Designing a Minibinder Against a Plasmid pRiA4b Orf3-like Domain-Containing Protein

The target is a plasmid pRiA4b Orf3-like domain-containing protein from Bacteria.

Target sequence: MKTFIFRTKLLSDKKVAREIEVLENTNLYKLAGAIVDAYDFDFDHCFGFFSKITDGLCFDSERKYELFTDIPDVEQTGAGSVEKTKIGGVWRAAGDKMLFLFDYGDDWRFVVELVGFGEKRQRTKYPRLLKKVGIAPPQYEEVGEEENM

Starting minibinder, the first working design: MEEILRLLYLFLEWATDFIARNPKYEERLLMLIRFARNLIARIENGELDEEEAEEFFRIIFNDVEYFFTADKDFSGDEEARELFRALEEYFRR

Predicted complex (target, then binder):
Amino acid sequence: MKTFIFRTKLLSDKKVAREIEVLENTNLYKLAGAIVDAYDFDFDHCFGFFSKITDGLCFDSERKYELFTDIPDVEQTGAGSVEKTKIGGVWRAAGDKMLFLFDYGDDWRFVVELVGFGEKRQRTKYPRLLKKVGIAPPQYEEVGEEENM
Amino acid sequence: MEEILRLLYLFLEWATDFIARNPKYEERLLMLIRFARNLIARIENGELDEEEAEEFFRIIFNDVEYFFTADKDFSGDEEARELFRALEEYFRR
Repeated sequence: MKTFIFRTKLLSDKKVAREIEVLENTNLYKLAGAIVDAYDFDFDHCFGFFSKITDGLCFDSERKYELFTDIPDVEQTGAGSVEKTKIGGVWRAAGDKMLFLFDYGDDWRFVVELVGFGEKRQRTKYPRLLKKVGIAPPQYEEVGEEENM
Repeated sequence: MEEILRLLYLFLEWATDFIARNPKYEERLLMLIRFARNLIARIENGELDEEEAEEFFRIIFNDVEYFFTADKDFSGDEEARELFRALEEYFRR
């Protein structure tokens, strides 16, 4: 079985990076969980993948994948489903990138780049963290720290 | 399931007023509104068991919580405070 190797970087600080290896049959929901775990965040927020790589408006992306997309009587956004979409349908070649938005409140953004492929290793759990560069910020402020406007 | 639906509908009402008072958050909150409407439809169509519905409800509420703290009028808005308390109480169970 083939694997995909992704490099993820915080949009706000691209020196903070993680490389992860996932199985080729991984859907976007599972990929989101793997990315979040690689930064030591809890997977406890909404998320989406967007083709516009920006710190601004990304919701008008031409290619986008969201939670809860297929509702007959609700306005359609044109987004694909993170649960029904496999990674190979989104990243086709090394160098392909998407924006991963995690937490629509705190607005965490990651650039997710396909960097290559591998082969599944026997007796190895996937997703697999390959490389950890830089110190991730805490997901939530600790006691005594505060974000002010 | 009935409590989740009740809280989701109250969120939708609150969110409309919030956007009117805080237009800079409109685009992100509209996404959460869409997620809430999706969850309502899936629950009403019988597509989710209670555990699945609670999981999705929790992640929506975790994102929404930010906007309660960003609302300058929150402390003076009895309905918003009652909604926030009801949501917190639900998840404490």

Everything said here about structure or binding comes from computational prediction; none of it has been measured in a laboratory.

Q: Position 35 of the binder lies on helix 2, where F35 packs against the target's C46, L67, F68 and Y104. What happens with the substitution F35I?

A: The mutant ranks far worse, so F35 stays. I35 still meets C46, F68 and Y104 but loses L67. Isoleucine is smaller and has no aromatic ring, so it probably fills this greasy site less well in this version of the binder.

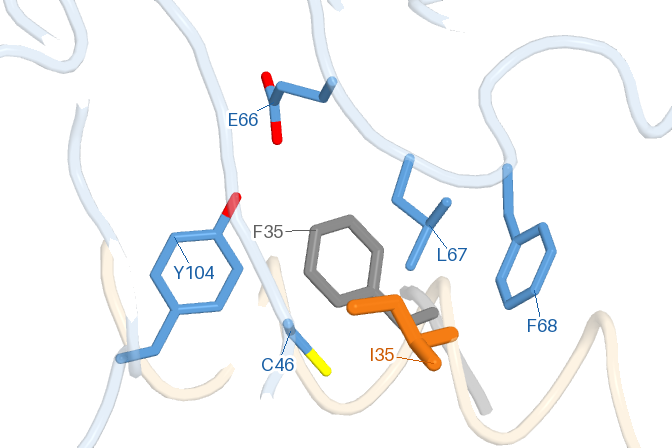
Close-up of F35I, with the old side chain gray, the new one orange and the target's C46, E66, L67, F68 and Y104 blue. Dashes in these pictures mark polar contacts in a single prediction; the text counts only contacts that most of the models share.

Q: The next mutant pairs two substitutions, E27V on helix 2 and F56H on helix 3. E27 packs against the target's L57 and F59, and F56 against its F68. How does the pair fare?

A: It is predicted to be strongly deleterious, and the working design is unchanged. The model no longer places the binder with confidence, so there are no new contacts to interpret. Histidine is more polar than phenylalanine and may suit F68 less well, but the two effects can't be separated.

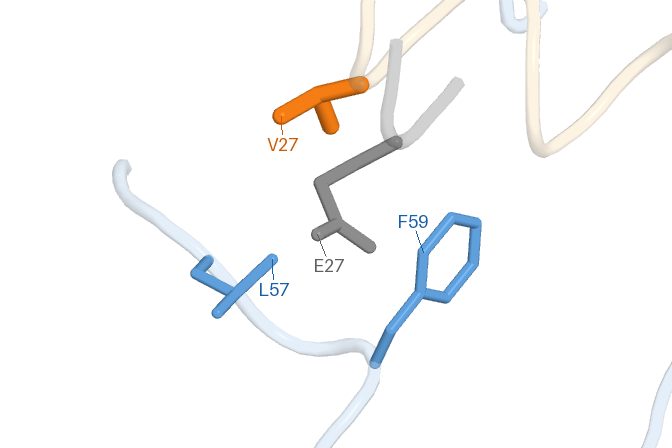
Close-up of E27V, with the target's L57 and F59.

Q: E55 sits on helix 3 at the margin of the interface, only grazing the target's Y29. Does a large aromatic side chain, E55F, change anything?

A: This mutant is predicted to be neutral, and E55 is kept. F55 has the same slight contact with Y29 as before. A bulky ring probably counts for little where it finds so little surface to cover.

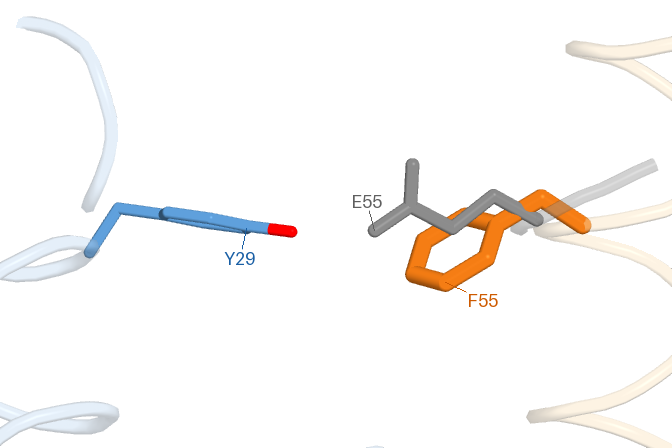
Close-up of E55F, with the target's Y29.

Q: F67, also on helix 3, packs against the target's Y104 and G105. Can leucine, another hydrophobic residue, stand in for it through F67L?

A: The mutant ranks far worse, and F67 remains. The predicted complex loses its confident placement, so L67's contacts can't be read. A likely reason is that leucine lacks the aromatic ring that F67 offers to Y104.

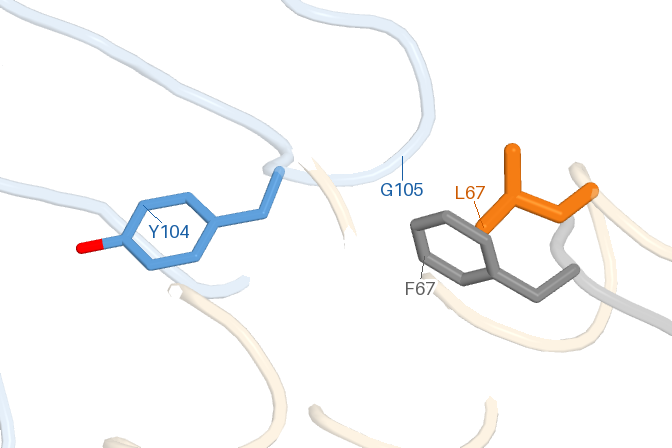
Close-up of F67L, with the target's Y104 and G105.

Q: Back at position 35, F35 still touches the target's C46, L67, F68 and Y104. What if the replacement is long and flexible, as in F35M?

A: Worse again, though not by as much as F35I, and the working design keeps F35. M35 touches all four of the same residues, and the binder's R34 even gains a salt bridge with the target's E66, while I59 loses D44. The contacts alone don't explain the drop.

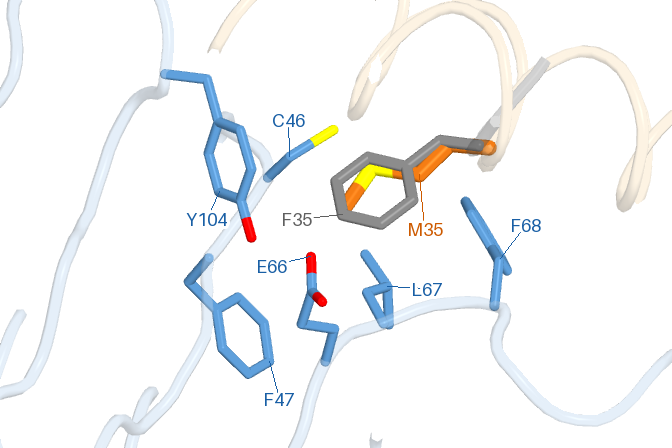
Close-up of F35M, with the target's C46, F47, E66, L67, F68 and Y104.

Q: M31 on helix 2 packs against the target's F59, E66 and Y104. What follows from M31S, which puts a short polar side chain there?

A: This mutant ranks better, and the working design now carries S31. The serine gives up F59 but hydrogen-bonds to E66 and still packs against Y104. A small polar group probably suits the charged E66 better than methionine does.

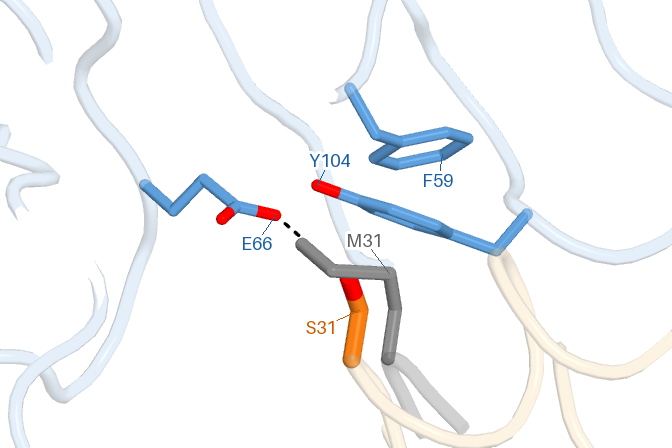
Close-up of M31S, with the target's F59, E66 and Y104.

Q: Farther along helix 2, A41 packs against the target's I71. Does the slightly larger A41V help?

A: The substitution is predicted to be neutral, so A41 stays for now. V41 packs against I71 just as alanine does. The added bulk is hydrophobic and modest, which may be why it neither helps nor hurts.

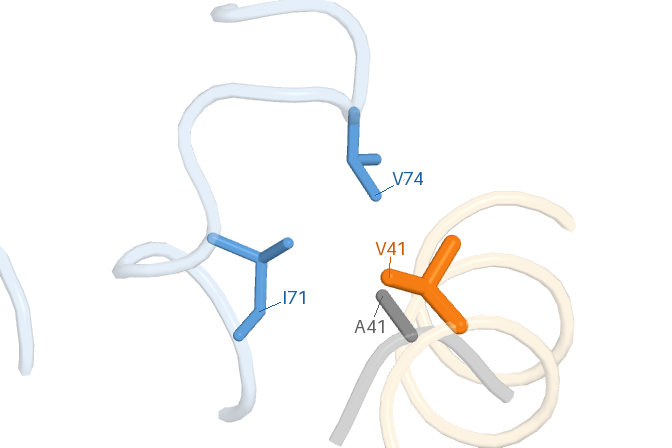
Close-up of A41V, with the target's I71 and V74.

Q: Two substitutions come together in L32F and D63E. L32, on helix 2, packs against the target's C46 and Y104. D63, on helix 3, hydrogen-bonds to H45 and to the backbone of C46 and Y104, although it sits near the like-charged D103. What does the double mutant do?

A: It ranks far worse and is not kept. F32 has no lasting contact with the target, and E63 keeps H45 and the C46 backbone but loses Y104. Both new side chains are larger, and perhaps one or both fit poorly; this mutant can't say which matters more.

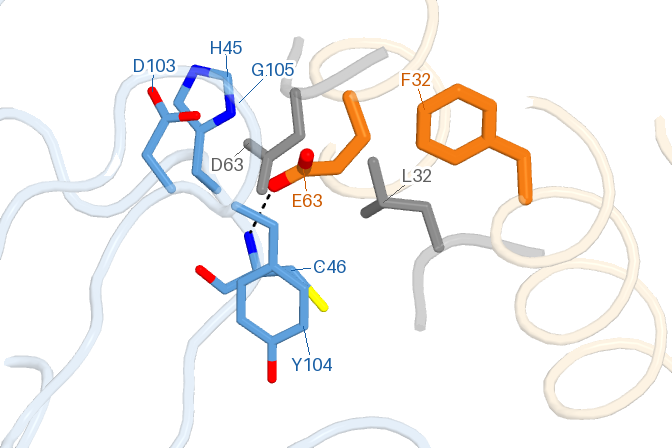
Close-up of D63E and L32F, with the target's H45, C46, D103, Y104 and G105.

Q: Now four substitutions at once: F35Y and R42H on helix 2, I59Y and Y66S on helix 3. F35 packs against the target's C46, E66, L67, F68 and Y104; R42 forms a salt bridge with D70 and packs against I71; I59 meets D44, H45 and C46; Y66 meets G105. Where does this mutant land?

A: Far below the working design, which stays as it was. Y35 loses E66 and Y104, H42 loses the salt bridge, and Y59 loses C46, while S66 gains hydrogen bonds to D103 and D106. The lost contacts may outweigh the gains, but no single substitution can be blamed.

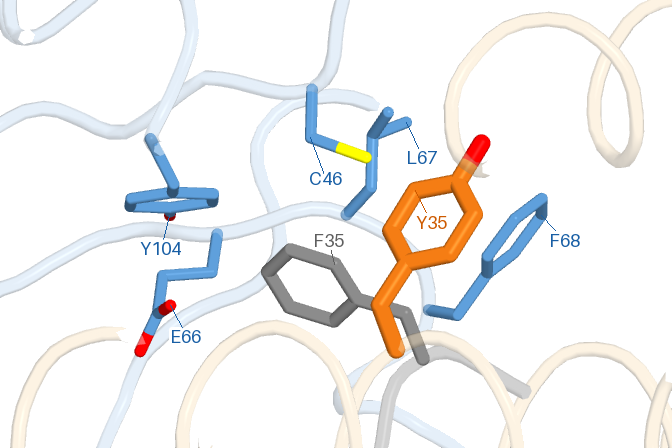
Close-up of F35Y, with the target's C46, E66, L67, F68 and Y104.

Q: On helix 3, F56 packs against the target's F68, and I59 against D44, H45 and C46. What does the pair F56Y and I59W do?

A: The mutant ranks better, and both substitutions join the working design. Y56 keeps F68 and adds a hydrogen bond to Y29. W59 gives up C46 but reaches Y29, F43, D44, H45 and L67. The tryptophan's large aromatic surface probably helps, though the pair is tested only together.

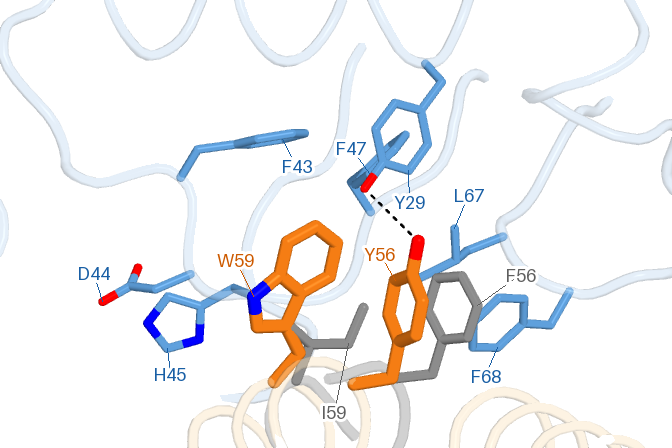
Close-up of I59W and F56Y, with the target's Y29, F43, D44, H45, F47, L67 and F68.

Q: Next come I60A and D63N, both on helix 3. In the working design I60 has only a marginal contact with the target's C46, while D63 still hydrogen-bonds to H45 and to the backbone of C46 and Y104. Is the aspartate's charge needed?

A: This double mutant is predicted to be strongly deleterious, and neither substitution is kept. No trustworthy arrangement of the complex emerges, so the new contacts stay unknown. Since I60 does so little here, the loss of charge at 63 is the likelier cause, but that is not isolated.

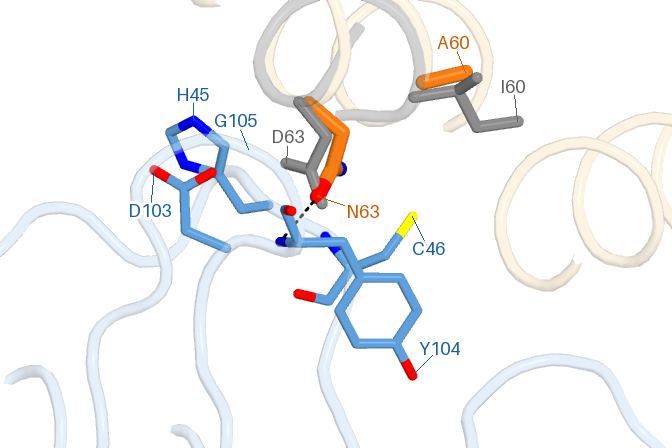
Close-up of D63N and I60A, with the target's H45, C46, D103, Y104 and G105.

Q: What if the charge at 63 is kept but the side chain lengthened, as D63E, alongside E88A on helix 4? D63 has the contacts just described, and E88 has no steady contact with the target.

A: The mutant ranks far worse, and D63 and E88 both remain. Again the model can't settle on a placement. Because E88 lies away from the target, the longer acid at 63 is the natural suspect: charge without the right length may not be enough.

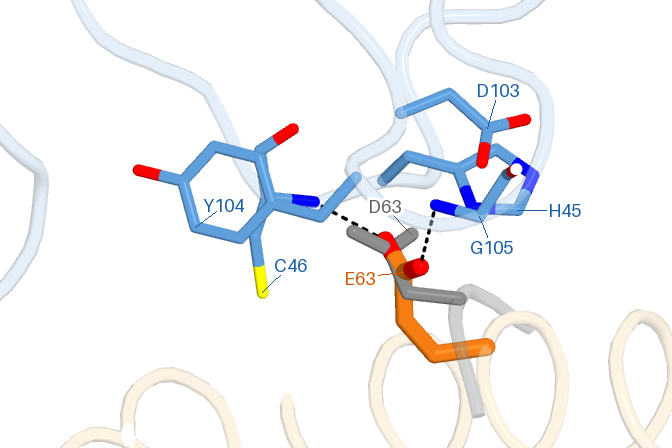
Close-up of D63E, with the target's H45, C46, D103, Y104 and G105.

Q: F35I returns, now in a working design with S31, Y56 and W59. F35 again packs against the target's C46, L67, F68 and Y104. Does the new setting matter?

A: It seems to. This time the substitution is predicted to be beneficial, and I35 is carried forward. It keeps C46, L67 and F68, losing only Y104, and the binder's L39 now packs against F68. With W59 also touching L67, the site may need less bulk from position 35, though the other changes could contribute.

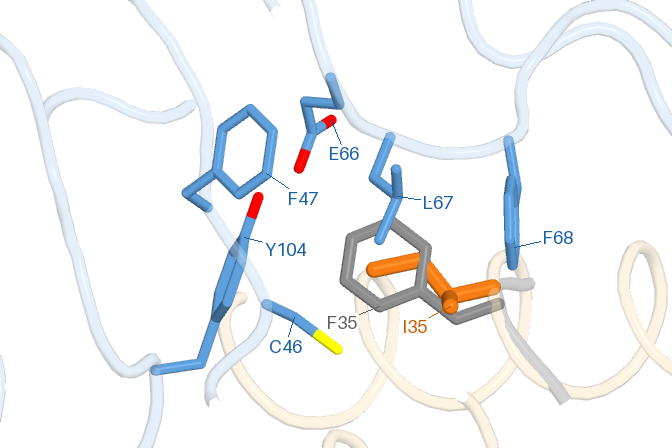
Close-up of F35I, with the target's C46, F47, E66, L67, F68 and Y104.

Q: N38 on helix 2 hydrogen-bonds to the backbone of the target's F68 and packs against F68 and I71. What does N38A cost?

A: Almost nothing: the mutant is predicted to be neutral, and N38 stays for the moment. A38 loses the hydrogen bond but still packs against F68 and I71. The binder's R42 also loses salt bridges with D70 and E83. The retained hydrophobic contact probably offsets what is lost.

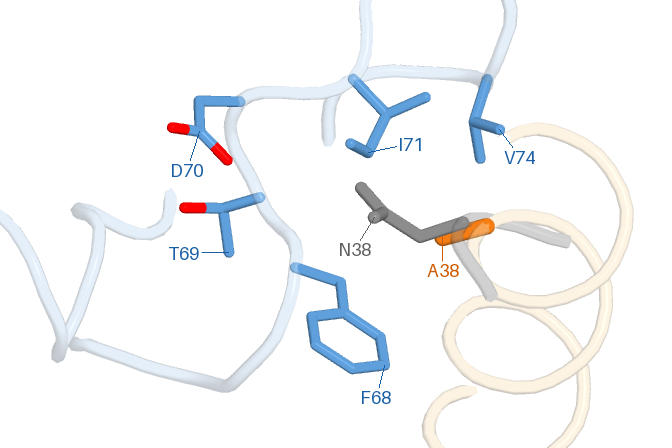
Close-up of N38A, with the target's F68, T69, D70, I71 and V74.

Q: I35 now packs against the target's C46, L67 and F68. Can a polar side chain take its place, through I35N?

A: The mutant ranks worse, and I35 is kept. N35 touches only F68, and the binder's R28 loses both its contact with F59 and its hydrogen bond to the backbone of Y104. A polar amide is probably a poor match for this hydrophobic patch.

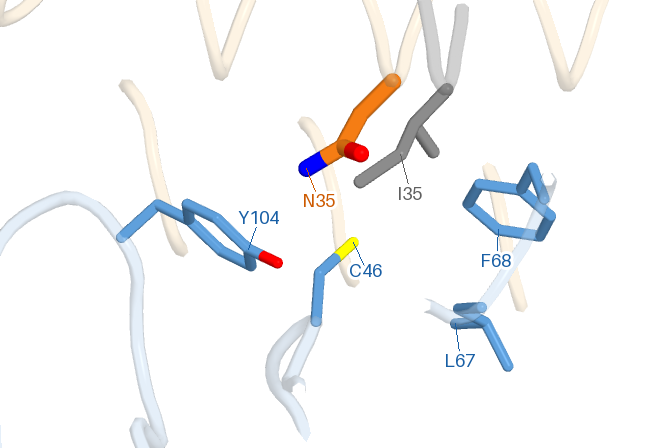
Close-up of I35N, with the target's C46, L67, F68 and Y104.

Q: D63 is still hydrogen-bonded to the target's H45 and to the backbone of C46 and Y104. What does D63T do, with no other substitution beside it?

A: It ranks far worse, so the aspartate stays. T63 packs against Y104 and nothing else, and all three hydrogen bonds are gone. Threonine has no negative charge, which probably leaves it a weak replacement here, even though losing that charge also removes the clash with D103.

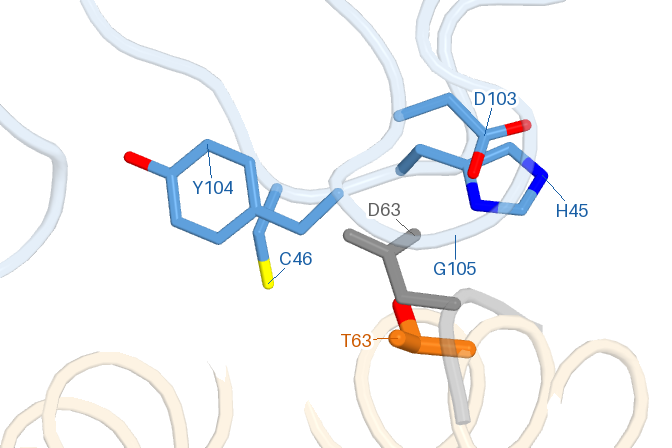
Close-up of D63T, with the target's H45, C46, D103, Y104 and G105.

Q: One mutant combines N38A and A41V on helix 2 with T69R on helix 3 and E79K on helix 4. N38 and A41 have the contacts already described, while T69 and E79 have no steady contact with the target. What does the set do?

A: It ranks better, and all four substitutions enter the working design. A38 and V41 keep their hydrophobic contacts, R69 forms a salt bridge with the target's D106, and K79 still touches nothing. The new pairing of opposite charges may help, but the gain belongs to the set.

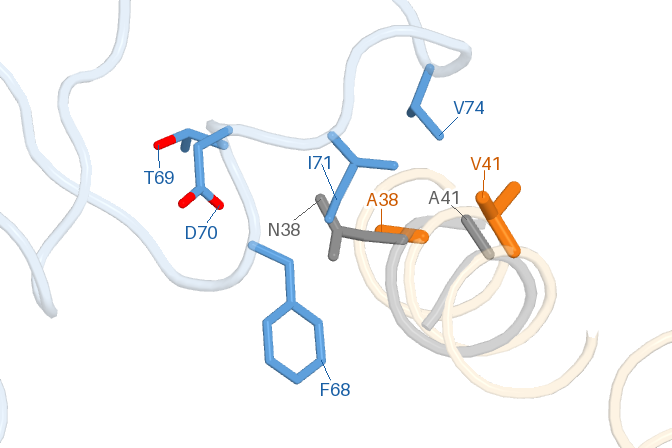
Close-up of N38A and A41V, with the target's F68, T69, D70, I71 and V74.

That mutant is the best design overall, and it ranks far better than the start. It carries M31S, F35I, N38A, A41V, F56Y, I59W, T69R and E79K.

Final design: MEEILRLLYLFLEWATDFIARNPKYEERLLSLIRIARALIVRIENGELDEEEAEEYFRWIFNDVEYFFRADKDFSGDEKARELFRALEEYFRR

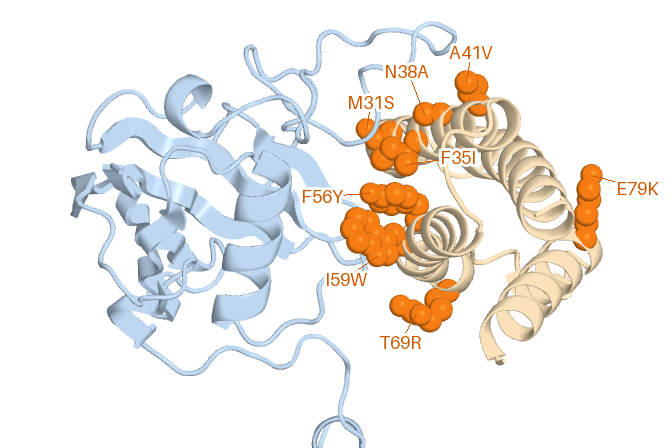
The whole final complex, target pale blue and binder pale orange, with the side chains that differ from the start as orange spheres.

What, then, do the predictions favor in a binder for this target? Above all, aspartate at position 63, beside the target's H45, C46 and Y104. Every mutant that replaces it ranks far worse, although only D63T tests it alone. Position 67 favors phenylalanine against Y104 and G105; leucine is the only alternative tried.

Position 35 wants a hydrophobic side chain against C46, L67 and F68, and which one depends on its neighbors: phenylalanine in the starting design, isoleucine once S31, Y56 and W59 are present. Asparagine is disfavored there. Position 31 favors a small polar residue near E66. Positions 56 and 59 favor tyrosine and tryptophan as a pair, reaching Y29 and the loop around D44. Positions 38 and 41 tolerate small hydrophobic residues against F68 and I71, and an arginine at 69 may help by facing D106.

Other advice is less certain. Leucine at 32 looks worth keeping, but L32F was tried only alongside D63E. R28 and N62 hydrogen-bond to the target's backbone in the final model and were never varied, so their importance is untested. The predictions advise against polar groups in the hydrophobic patch, against changes to D63, and against expecting much from bulk at the margin, as E55F shows.